Substitutions in a nanobody against a clostridial small acid-soluble spore protein

The nanobody covers a mostly helical patch on an alpha/beta-type small acid-soluble spore protein from Clostridia. The surface is rich in acidic side chains, with aromatic and aliphatic ones among them. All structures and outcomes below are computational predictions, likely but not measured by experiment.

Target sequence: MAHTHRPLLPKSERALDQLKYEVAEDLGLEEKIAREGWGNMTTREVGAIGGHMVRRLIKRAEADLAHDSQTES

Starting nanobody: QVQLVESGGGLVQAGGSLRLSCAASGRTSGIKNVGWFRQAQGKEREFVATISLRRGVTYYTNSVKGRFTISRDDATNTVYLQMNSLKPEDTAIYYCAASELLFFGRPMEEDDVAYWGQGTQVTVSS

Here is the predicted structure of the unmutated complex.
């Protein structure tokens, strides 16, 4: 369904955006982001968020591949 | 399946204070952020403040920073907006809004809102 007041956000972008927020919260960066904005993150902090996001995506892909192998007939 | 009930609105003189409450009931386990929007007569509804329910991280629109404080009481599923140093420009209907999305460092957008309250009128006289 198109939203006439706002750009349409693809489901994959919204899911990745939520993963970013979750990872930032797990890393304890949420208060810094609220206070200073996303743009004031250090290279190290951006890298940690990105690396944890990638790790979670790889874990999910590995689980999906293992599940698909178990359900193939 | 989630109901939000606002209270605490009313008439107050400029410079005064009010505390708004938003009590949530129903199946609230999926709610990750709660916030407040306001709508002045003849204007679009605008974001005021939000709080994340897990970590209590707050974000405010610039015009209320330093004057408004959002807080939560998990035991009662209630979110508060303490409004101090009120100005006539703060006159509006204030709406509680709940989201199933987690975010911080930015305003809650209307498309992010899963549940709205009925609104409570705040009027600040000069």
């Amino acid at each position: 369904m198109a939203h006439t007041h706002r750009p349409l956000l693809p489901k994959s972008e919204r899911a990745l955006d939520q993963l970013k927020y979750e990872v930032a919260e797990d890393l304890g960066l949420e208060e810094k982001i609220a206070r200073e904005g996303w743009g004031n993150m250090t290279t190290r902090e951006v890298g940690a968020i990105g690396g944890h996001m990638v790790r979670r995506l790889i874990k999910r892909a590995e689980a999906d591949l293992a599940h698909d192998s178990q359900t193939e007939s | 399946q989630v109901q939000l009930v606002e209270s605490g609105g009313g008439l107050v003189q400029a410079g005064g204070s009010l505390r708004l409450s938003c009590a949530a009931s129903g199946r609230t386990s999926g709610i990750k952020n709660v916030g407040w929007f306001r709508q002045a007569q003849g204007k679009e509804r605008e974001f005021v403040a939000t709080i994340s329910l897990r970590r209590g991280v707050t974000y405010y629109t610039n015009s209320v920073k330093g004057r408004f404080t959002i807080s939560r009481d998990d035991a009662t599923n209630t979110v508060y907006l303490q409004m101090n140093s009120l100005k006539p420009e703060d006159t509006a209907i204030y709406y509680c809004a709940a989201s199933e999305l987690l975010f911080f460092g930015r305003p809650m957008e209307e498309d992010d809102v899963a549940y709205w309250g009925q609104g409570t009128q705040v009027t600040v006289s000069s």

Numbering runs sequentially along each chain, not by an antibody scheme. At the start, the binder's CDR3 lies across target Gln18, Tyr21 and Ile33, while CDR2 faces target Glu25, Asp26 and Glu30. Each mutant is compared with the template, meaning the best design so far, and every substitution is in the binder.

1. G105F ranks worse than the starting design. Gly105 in CDR3 only grazes target Ile33 and Ala34, and with phenylalanine there the model cannot place the binder with confidence. The ring may be too bulky for the gap, or the loop may need a backbone shape that glycine adopts more easily.

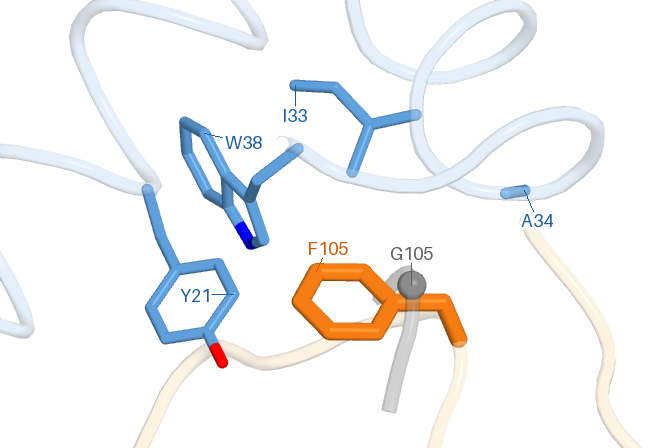
G105F near target Tyr21, Ile33, Ala34 and Trp38, with the old side chain in gray, the new one in orange and target residues in blue. Throughout, dashed lines are the polar contacts of just the one model drawn; the text counts only contacts that most of the models share.

2. E109P leaves the ranking about level. Neither glutamate nor proline at this CDR3 position makes a lasting target contact. Elsewhere, binder Phe104 gains packing on target Trp38, while binder Arg106 loses its hydrogen bond to target Tyr21. These shifts may offset each other, and the template stays as it is.

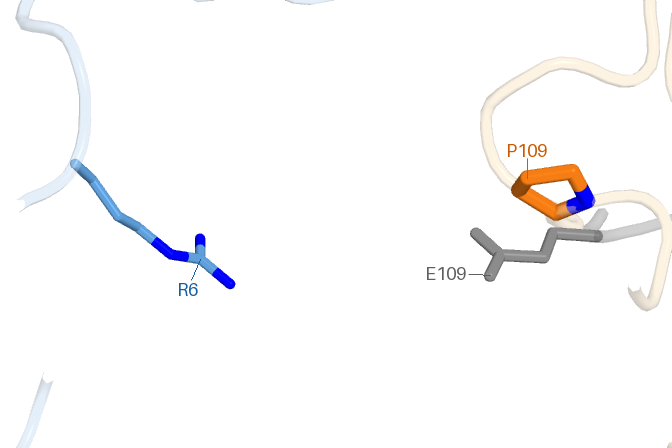
E109P shown with target Arg6.

3. With F104R, the mutant ranks worse. Phe104 in CDR3 rests against target Tyr21, Ala24, Glu30 and Ile33, whereas the arginine version has no dependable pose. A positive charge might seem attractive beside Glu30, but much of this site is nonpolar and probably suits a flat, uncharged ring better.

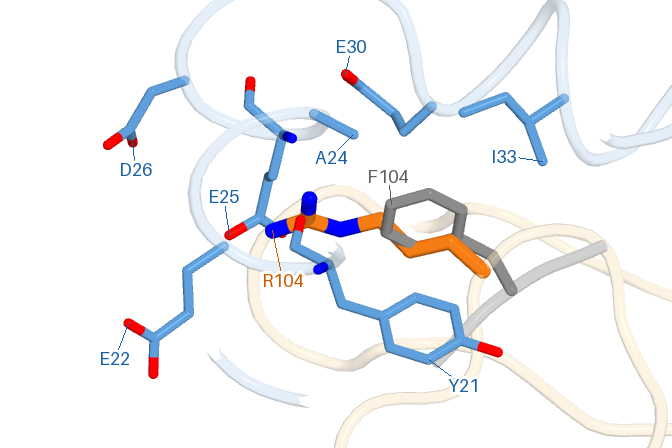
F104R laid onto the earlier design's pose, with target Tyr21, Ala24, Glu25, Glu30 and Ile33 among the residues drawn.

4. L102W ranks below the template. Leu102 in CDR3 nestles among target Tyr21, Glu22 and Glu25, and its backbone hydrogen-bonds to target Gln18. Tryptophan leaves the binding mode uncertain. A plausible reading is that a large, rigid side chain cannot fit while the backbone stays this close to the helix.

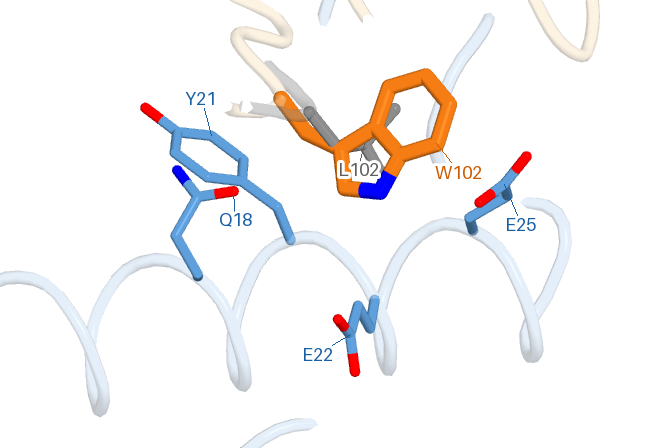
L102W among target Gln18, Tyr21, Glu22 and Glu25.

5. L102F comes out worse as well. The leucine's packing and its backbone bond to target Gln18 again give way to an unresolved arrangement. Phenylalanine is smaller than tryptophan and still hydrophobic, so the site seems to care about leucine's compact, branched shape.

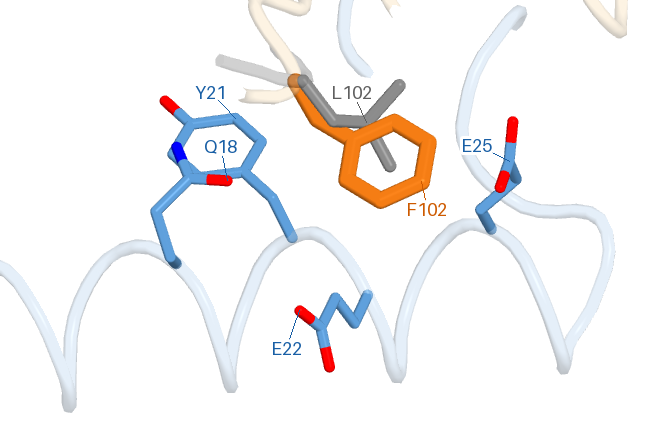
L102F with target Gln18, Tyr21, Glu22 and Glu25.

6. L101F ranks better and becomes the template. Leucine and phenylalanine at this CDR3 position both lie against target Gln18, and the only other change is that binder Phe104 loses contact with target Ala24. The broader ring may cover the glutamine more fully, though the contacts alone do not explain the gain.

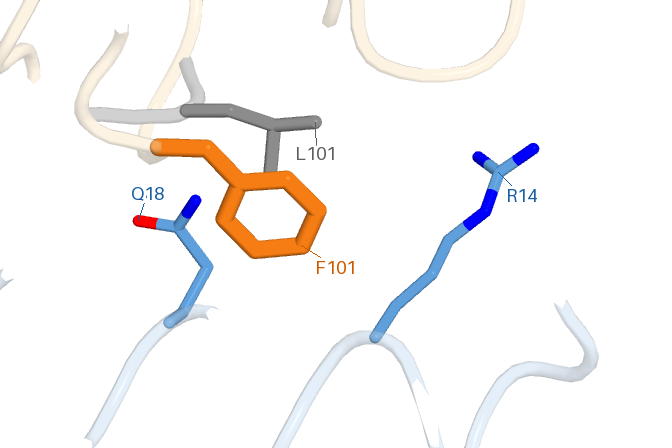
L101F beside target Arg14 and Gln18.

7. L102Y ranks far worse than the new template. Where leucine fits against target Tyr21, Glu22 and Glu25, tyrosine yields no trustworthy complex. Its hydroxyl could in principle bond to a glutamate, but the ring probably meets the same shape problem as the other aromatics.

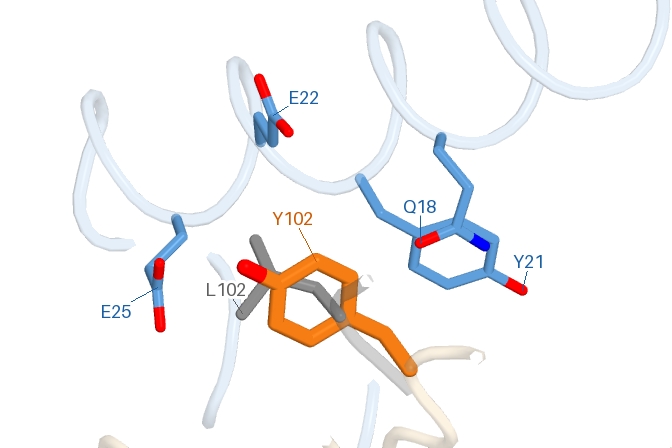
L102Y with target Gln18, Tyr21, Glu22 and Glu25.

8. R55Y gives a worse-ranked mutant. Arg55 in CDR2 lies along target Glu25 and Glu30, hydrogen-bonding to the backbone of the first and forming a salt bridge with the second. With tyrosine, the model settles on no clear placement. A neutral ring cannot supply the charge pairing that this acidic patch appears to favor.

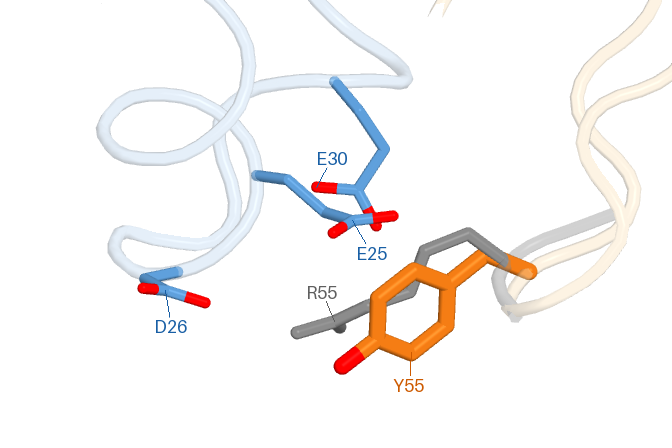
R55Y facing target Glu25, Asp26 and Glu30.

9. D111F makes no real difference to the ranking. Asp111 in CDR3 sits against target Leu8, and phenylalanine keeps that contact while also reaching target Arg14. The ring may gain some packing at the cost of a negative charge near the arginine. It is not carried forward.

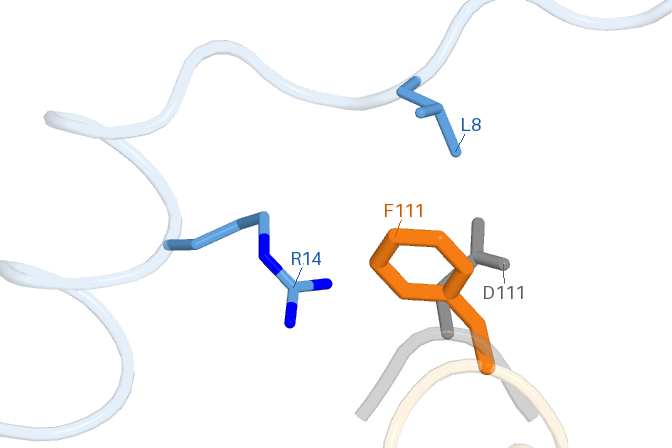
D111F next to target Leu8 and Arg14.

10. V57L ranks about even with the template and is not kept. Val57 in CDR2 touches target Glu30, and the longer leucine extends to Glu31 and Ala34 too. Binder Phe103 gains packing on target Tyr21, and the backbone of binder Asp111 bonds to target Arg14. Against that, binder Lys32 in CDR1 loses its salt bridge to target Glu22, and binder Arg54 loses its packing on target Glu25 and its salt bridge to Asp26. The gains and losses may cancel.

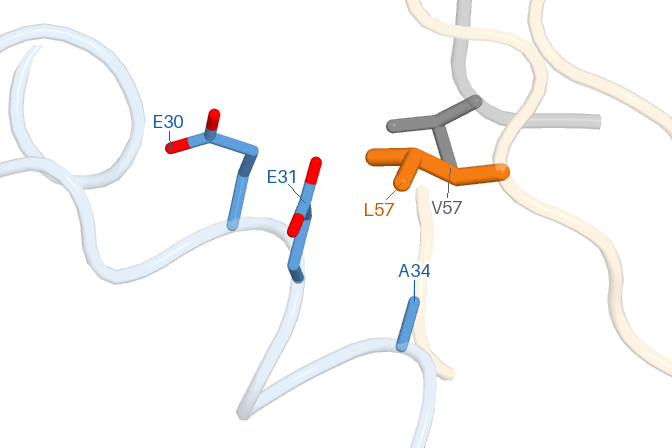
V57L with target Glu30, Glu31 and Ala34.

11. F103I ranks better, so the template now carries L101F+F103I. In the outgoing template, Phe103 in CDR3 has no consistent target contact, and isoleucine only brushes target Tyr21. The larger change is next door: binder Phe104 regains target Ala24 and now engages Trp38 through both packing and a backbone hydrogen bond. A smaller, beta-branched neighbor may help the loop seat that ring. This seems to outweigh the loss of binder Arg54's packing on target Glu25 and salt bridge to Asp26, and of binder Arg55's packing on target Glu30.

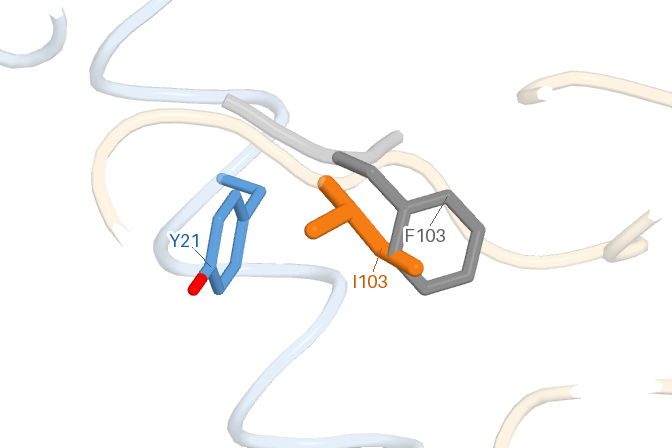
F103I beside target Tyr21.

12. R55Y, made on this template, ranks far worse. Arg55 still holds its salt bridge to target Glu30, along with its packing and backbone bond at Glu25, and tyrosine again leaves the pose in doubt. The changes in CDR3 do not appear to make this arginine dispensable.

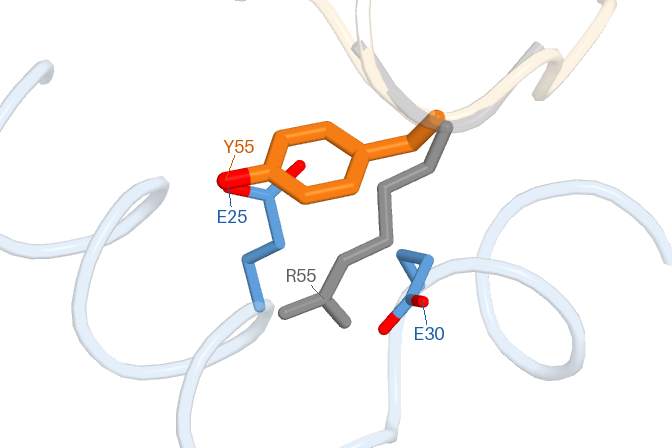
R55Y laid onto the earlier design's pose, with target Glu25 and Glu30.

13. F104I ranks much worse. Isoleucine keeps the backbone hydrogen bond to target Trp38, still touches Tyr21, Glu30 and Ile33, and picks up Glu25. However, it loses the phenylalanine's packing on Ala24 and Trp38. Being hydrophobic is apparently not enough, and the site probably needs the reach and flat face of the ring.

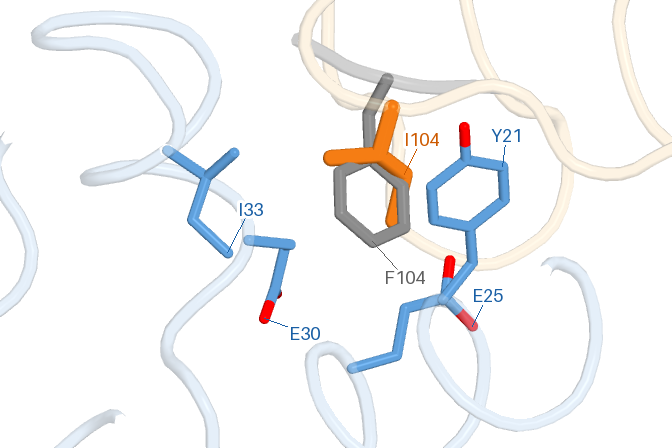
F104I with the old binder laid onto the new pose, showing target Tyr21, Glu25, Glu30 and Ile33.

14. R106K ranks worse despite keeping the charge. Arg106 in CDR3 hydrogen-bonds to target Tyr21, which lysine hardly reaches. The longer arginine, with its spread of hydrogen-bond donors, likely suits that distance better. E109P lost the same bond without a drop, though, so it may not be the whole explanation.

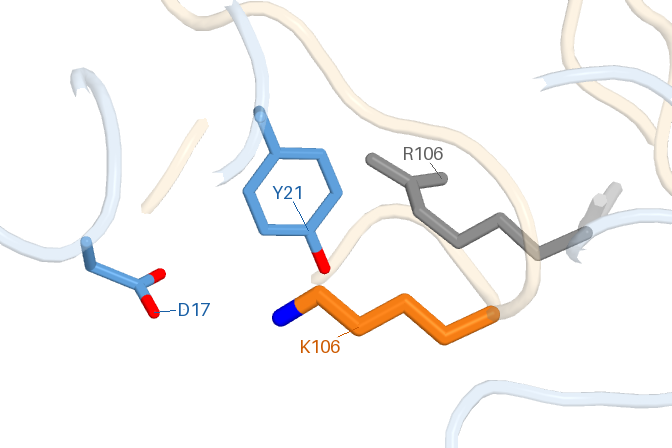
R106K near target Asp17 and Tyr21.

15. For F104K, the ranking is far worse. The ring's contacts, stretching from target Tyr21 to Trp38, give way to a complex the model cannot define. Like arginine, lysine brings charge and flexibility to a site that seems to call for a broad nonpolar surface.

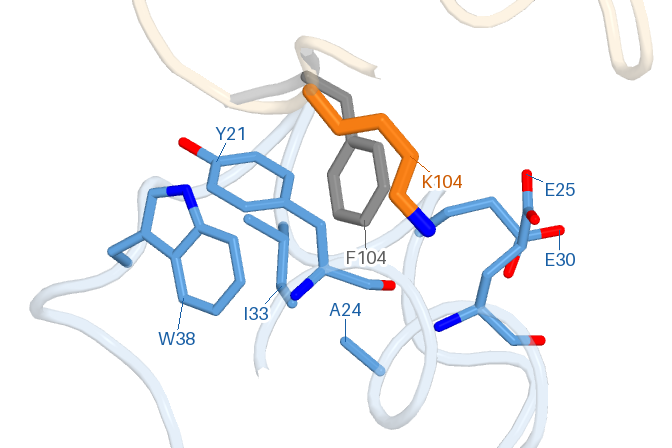
F104K laid onto the earlier design's pose, with target Tyr21, Ala24, Glu25, Glu30, Ile33 and Trp38.

16. D112L ranks worse. In this template, Asp112 in CDR3 forms a salt bridge with target Arg14, whereas leucine makes only glancing contact with it. Losing the charge pair, with little packing in return, is the likely cost.

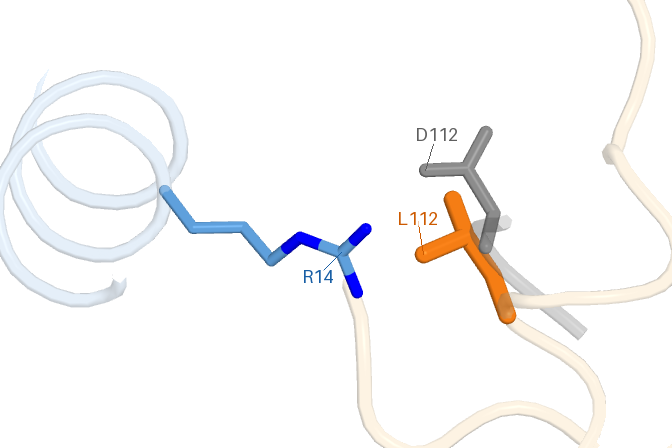
D112L opposite target Arg14.

17. R55D produces a far worse ranking. Arginine's salt bridge to target Glu30 and its hold on Glu25 are gone, and no credible pose emerges. Aspartate is short and would put negative charge beside those glutamates. Together with the tyrosine mutants, this suggests that a long, positive side chain belongs here.

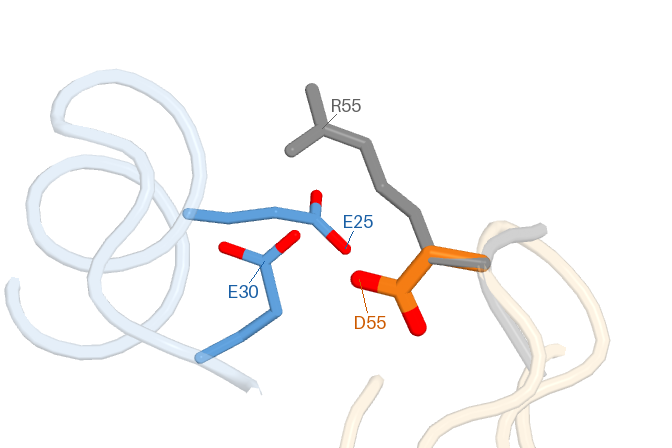
R55D laid onto the earlier design's pose, with target Glu25 and Glu30.

18. V57L, made on the L101F+F103I template, ranks better and is kept. As before, leucine extends valine's contact with target Glu30 to Glu31 and Ala34. Binder Phe104 adds packing on target Glu25, although binder Arg55 loses its bond to the Glu25 backbone and binder Arg106 comes close to the like-charged target Arg14. The Arg54 contacts that V57L cost in mutant 10 are already absent, which may let the wider packing pay off. A substitution's value can thus depend on its background.

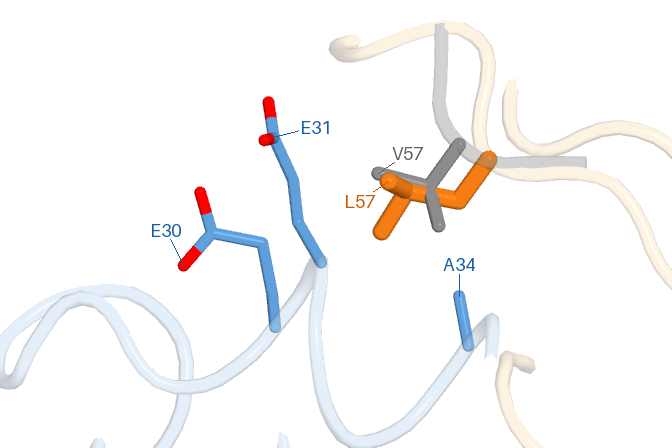
V57L against target Glu30, Glu31 and Ala34.

The best design overall is V57L+L101F+F103I. It ranks far better than the starting nanobody, and its predicted interface is moderately confident.

Final sequence: QVQLVESGGGLVQAGGSLRLSCAASGRTSGIKNVGWFRQAQGKEREFVATISLRRGLTYYTNSVKGRFTISRDDATNTVYLQMNSLKPEDTAIYYCAASEFLIFGRPMEEDDVAYWGQGTQVTVSS

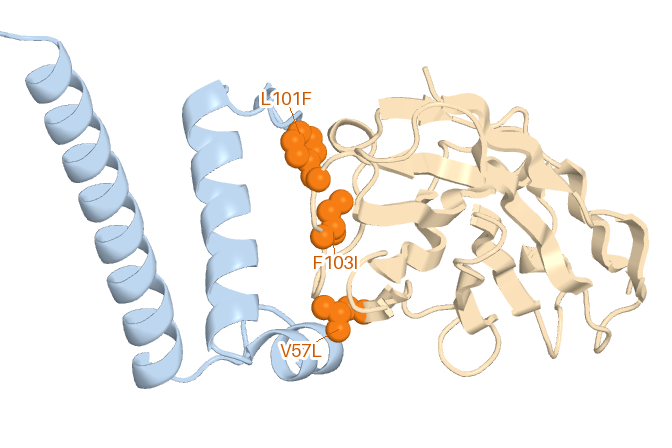
The whole final complex, with the target in pale blue, the binder in pale orange and the side chains that differ from the start as orange spheres.

For this target, the predictions favor a hydrophobic CDR3 center flanked by complementary charges. Binder position 104 does best as phenylalanine, spanning target Tyr21, Ala24, Ile33 and Trp38. Position 102 favors a compact leucine against target Tyr21 and Glu25, with its backbone bonded to Gln18. Around them, the model prefers phenylalanine at 101 over target Arg14 and Gln18, isoleucine at 103 and glycine at 105. With Ile103 in place, leucine at 57 usefully covers target Glu30, Glu31 and Ala34.

Among the charged binder residues, the predictions favor Arg55 paired with target Glu30, Asp112 paired with target Arg14, and Arg106 bonded to target Tyr21. Binder Arg54 also pairs with target Glu25, though it is never substituted. The changes tried at 109 and 111 make little difference. The model argues against aromatics at 102, a bulky ring at 105, positive or smaller aliphatic side chains at 104, lysine at 106, and giving up the matching charge at 55 or 112.